The target is aminodeoxychorismate synthase component 2, from bacteria.

Target sequence: MILLIDNYDSFTWNLYQYFCELGAQVEVRRNDEITLADIAIMAPKKIVISPGPCTPDESGISLEVIRHYAGTLPILGVCLGHQAIAQVFGARIVRAQQVMHGKTSPITHTRQGVFRGLNNPLTVTRYHSLLIDPPSLPDCFEVTAWSETQEIMGIRHRQWDLEGVQFHPESILSEQGHALLNNFLHRADF

Starting minibinder sequence: DIEDEILRILRERGYTAELGYDEEYKIYMVTFTDSNGYEVYMEARTLEKLLQFVEHYLDHLNR

All structures and outcomes here are computed rather than measured, so real binding may differ.

What happens when the starting binder receives H56R in its second helix?

Prediction: H56R is predicted to improve binding. The histidine hydrogen-bonds to target Q17, and the arginine keeps that bond while also lying against target Y16 and C20. Its greater length probably lets it cover more of this target helix. This design becomes the current lead.

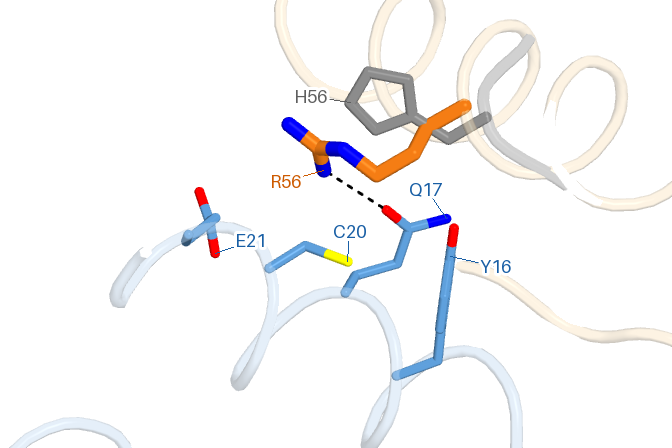
H56R beside target Y16, Q17, C20 and E21, with the old side chain gray, the new one orange and target residues blue. These views use one predicted model apiece and draw its polar contacts as dashes; the text goes by what most predictions agree on, which may be fewer bonds.

How does the current lead respond to N36D+Y57H, in a loop and the second helix?

Prediction: The modelled interaction gets weaker. Binder N36 only grazes target R30, whereas D36 forms a salt bridge with it but also approaches the like-charged target E33. Binder position 57 meets target W13 with either ring. Charge repulsion or the smaller, more polar histidine could be responsible, and neither mutation is kept.

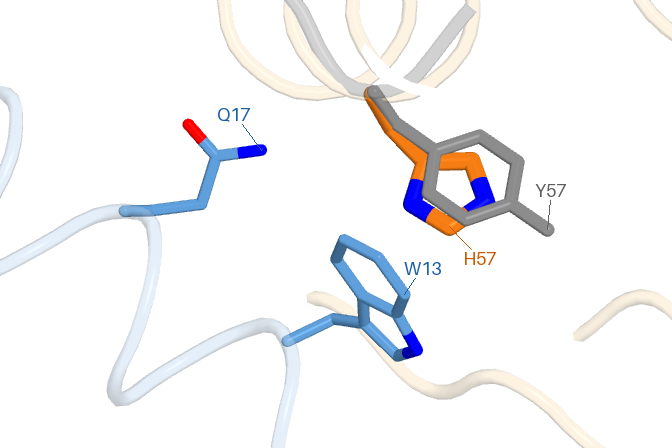
Y57H with target W13 and Q17.

What does M42H+E43T do in the binder's third strand?

Prediction: The pair is predicted to be strongly deleterious. In the current lead, M42 lightly brushes target N14 and Q17. Binder E43 hydrogen-bonds through its backbone to target N14, and its side chain rests on target I172 and bonds to that residue's backbone. The mutant cannot be placed reliably on the target, so there are no new contacts to explain the result. The current lead stands.

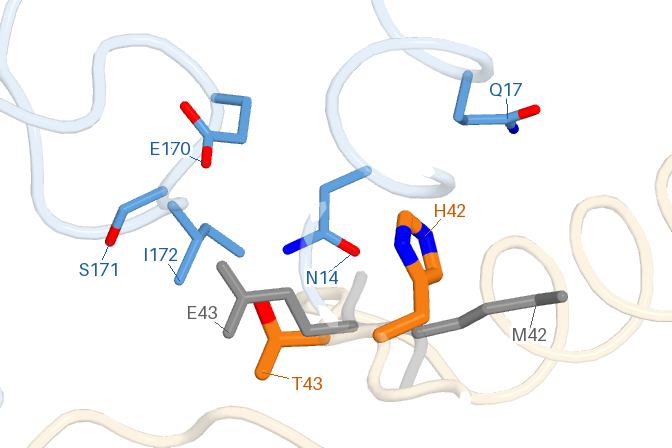
M42H+E43T among target N14, Q17, E170, S171 and I172.

What follows from R13N+E43P, in the binder's first helix and third strand?

Prediction: Predicted affinity is lower. Binder position 13 has no consistent target contact before or after. P43 touches target N14 but loses the hydrogen bond to it and both interactions with target I172, while binder I27 loses contact with target L173. Proline has neither a backbone NH nor a polar side chain, making it the likelier cause. Both mutations are dropped.

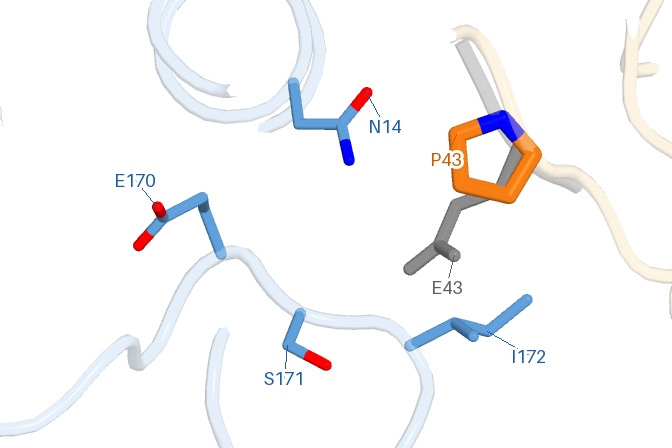
E43P near target N14, E170, S171 and I172.

Does exchanging aromatic residues in the binder's second helix, F53Y+Y57F, matter?

Prediction: The modelled interface improves. Y53 retains the phenylalanine's backbone hydrogen bond to target Q17 and its packing against target Q17 and E21, and adds a hydrogen bond to E21. F57 sits against target W13 as the tyrosine does. The gain could come from adding a hydroxyl near a carboxylate, removing one beside a tryptophan, or both. The pair joins H56R in the current lead.

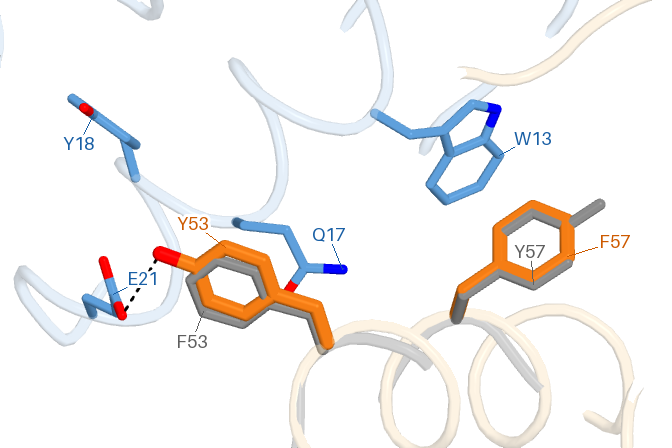
F53Y+Y57F alongside target W13, Q17, Y18 and E21.

How does a design fare with E43P+Y53R, spanning the binder's third strand and second helix?

Prediction: The modelled interaction gets much weaker. P43 again gives up the hydrogen bonds to target N14 and I172. R53 forms a salt bridge with target E21, as does binder R56, but binder K49 loses its own bridge to E21. Binder E39 and Y41 also stop packing against target S10. The new charge pairs apparently cannot offset a disturbed strand, and the design is set aside.

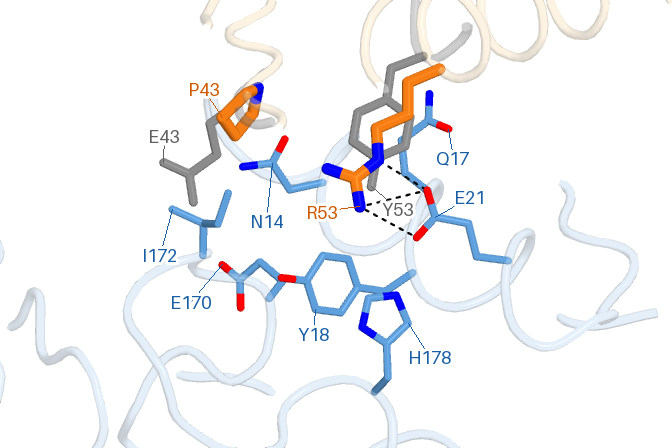
E43P+Y53R with target residues including N14, Q17, E21 and I172.

What is the effect of D4E in the binder's first helix?

Prediction: D4E is predicted to be neutral. Neither residue makes a lasting contact with the target, and the charge is conserved, which probably explains the indifference. The current lead keeps D4.

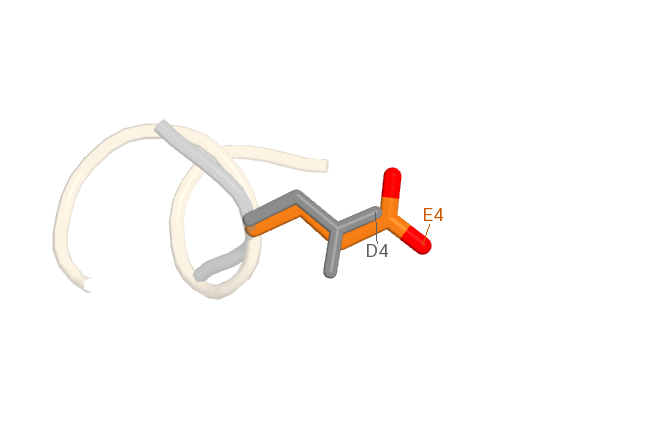
D4E, with no target residue near enough to be drawn.

What if the binder takes Y25M+R56D, in a loop and the second helix?

Prediction: This combination is predicted to impair binding. M25 preserves the tyrosine's contact with target L173. D56, however, loses the arginine's packing against target Y16 and C20 and merely skims target Q17, while binder E39 loses contact with target S10. A short acidic side chain plausibly suits this patch near target E21 poorly, though Y25M may contribute. Neither is carried forward.

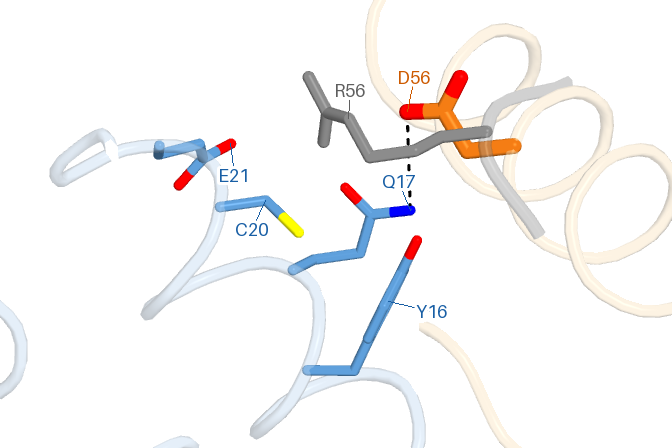
R56D beside target Y16, Q17, C20 and E21.

How does M42T+Y53Q, in the binder's third strand and second helix, compare with the current lead?

Prediction: The modelled interface deteriorates. T42 replaces the methionine's glancing contacts with a hydrogen bond to target N14. Q53 holds on to target Q17 but no longer engages target E21. Either a smaller, more polar residue near target W13 or the replacement of the ring could carry the cost, so an added hydrogen bond is no guarantee of a gain. The current lead is unchanged.

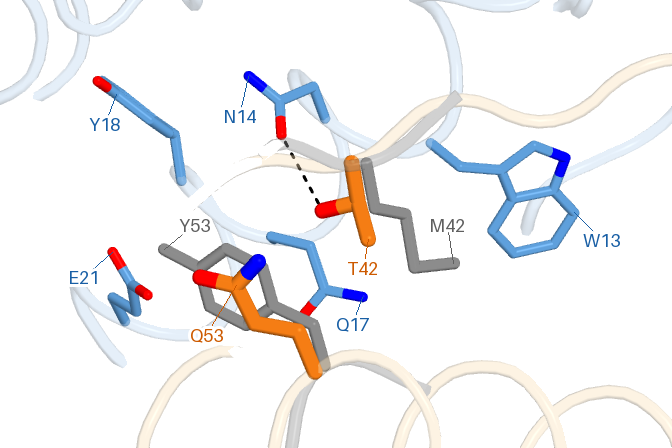
M42T+Y53Q among target W13, N14, Q17, Y18 and E21.

What comes of A44Q+Y53H, in the same strand and helix of the binder?

Prediction: Predicted affinity is far lower. Binder A44 has only a faint contact with target I172, and Q44 adds an equally faint one with target E21. H53 keeps the hydrogen bonds to target Q17 and E21 but stops packing against E21, and binder K49 loses its salt bridge there. The larger glutamine may crowd this area, although the two effects cannot be separated. Both mutations are discarded.

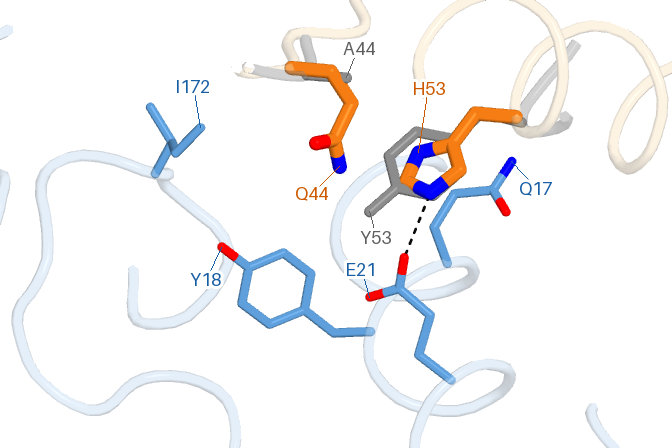
A44Q+Y53H with target Q17, Y18, E21 and I172.

What does Y53S do on its own in the binder's second helix?

Prediction: Predicted affinity is about the same. S53 touches and hydrogen-bonds to target Q17 but leaves target E21, while binder R56 shifts its packing from target Y16 to Q17. The ring and its bond to E21 therefore seem dispensable, which cautions against blaming the earlier paired losses on removal of the tyrosine alone. The current lead retains Y53.

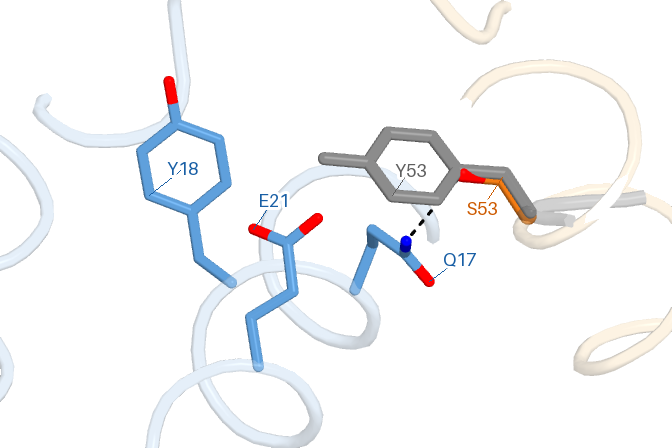
Y53S near target Q17, Y18 and E21.

What happens when R45F+R56Y puts aromatic rings in a binder loop and the second helix?

Prediction: The pair is predicted to impair binding severely. F45 contacts target I172 as the arginine does. Y56 leans on target Q17 but loses the hydrogen bond to it, along with the packing against target Y16 and C20. This fits a preference for arginine at binder position 56, although removing two positive charges, or R45F itself, may also matter. Both arginines stay.

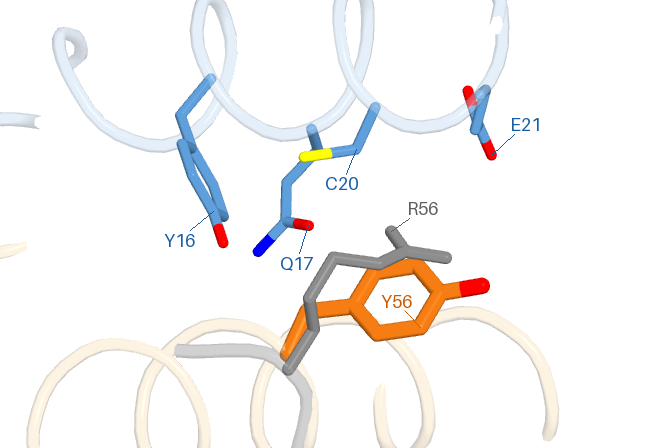
R56Y alongside target Y16, Q17, C20 and E21.

How does H60Y, late in the binder's second helix, affect the design?

Prediction: The modelled interaction is essentially unchanged. Both rings nestle against target W13, Y16 and V28 and hydrogen-bond to the V28 backbone. The tyrosine adds hydrogen bonds to target E27 and R29, but binder R63 now lies near the positively charged R29. That repulsion may cancel the gain, or the extra bonds may be worth little in competition with water. H60 remains.

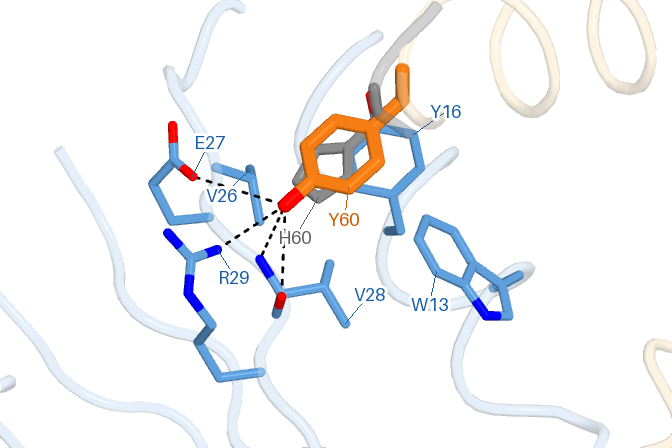
H60Y among target W13, Y16, V26, E27, V28 and R29.

What results from I27Y+M42L, in the binder's second and third strands?

Prediction: The pair is predicted to be beneficial. Binder Y27 meets target I172, as the isoleucine does. Where M42 only grazes target W13, N14 and Q17, L42 packs against W13 and N14. A snugger fit of the branched, nonpolar leucine is a reasonable explanation, but neither mutation is tested alone. Both enter the current lead.

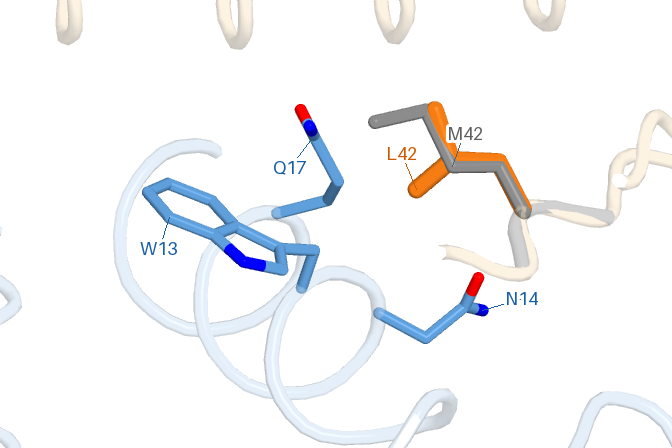
M42L with target W13, N14 and Q17.

How does the binder respond to Y27F+K49R, in its second strand and second helix?

Prediction: These mutations are predicted to be neutral together. F27 keeps the contact with target I172 and adds target L173, while R49 preserves the lysine's salt bridge to target E21. Binder R63 also gains a hydrogen bond to the backbone of target V26. The contacts do not explain why these additions bring no clear benefit, and the current lead is retained.

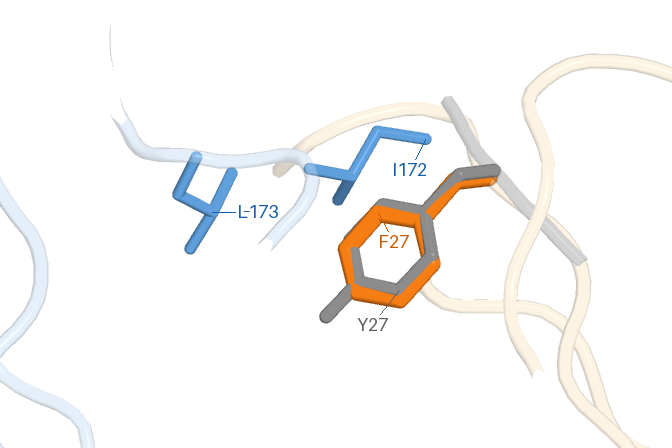
Y27F beside target I172 and L173.

The best design overall carries I27Y+M42L+F53Y+H56R+Y57F. Its interface is modelled with confidence, and its predicted binding is far better than that of the starting binder.

Final sequence: DIEDEILRILRERGYTAELGYDEEYKYYMVTFTDSNGYEVYLEARTLEKLLQYVERFLDHLNR

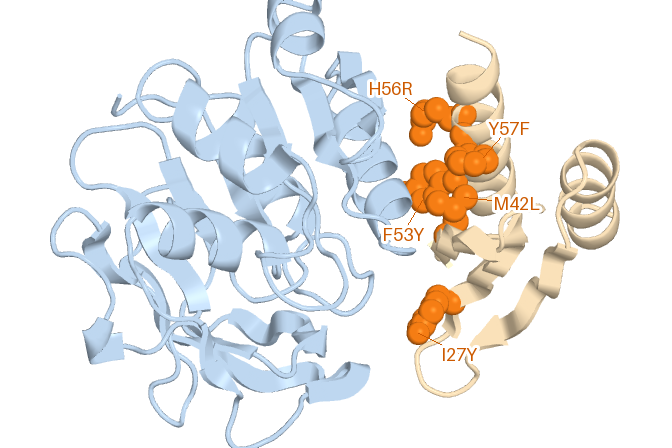
The whole final complex, with the target pale blue, the binder pale orange and side chains that differ from the start as orange spheres.

For this target, the predictions favor a binder strand anchored by hydrogen bonds: the Y41 backbone to the target S10 backbone, and E43 to target N14 and I172. They favor nonpolar side chains around target W13, supplied by binder V40, L42 and F57, with histidine or tyrosine at binder position 60 also bonding to the backbone of target V28. Binder Y25, Y27 and R45 cover the target loop at I172 and L173.

Along the target helix, the predictions favor long, positively charged binder residues: arginine at position 56 to span target Y16, Q17 and C20, and lysine or arginine at position 49 to pair with target E21. Binder position 53 accepts tyrosine or serine, both of which contact target Q17.

The binder mutations to avoid, each seen only in paired changes, are proline or threonine at 43, polar residues at 42, and aspartate or tyrosine at 56. The predictions also disfavor N36D+Y57H and combinations that break the salt bridge from binder position 49 to target E21, and they do not reliably reward extra polar contacts.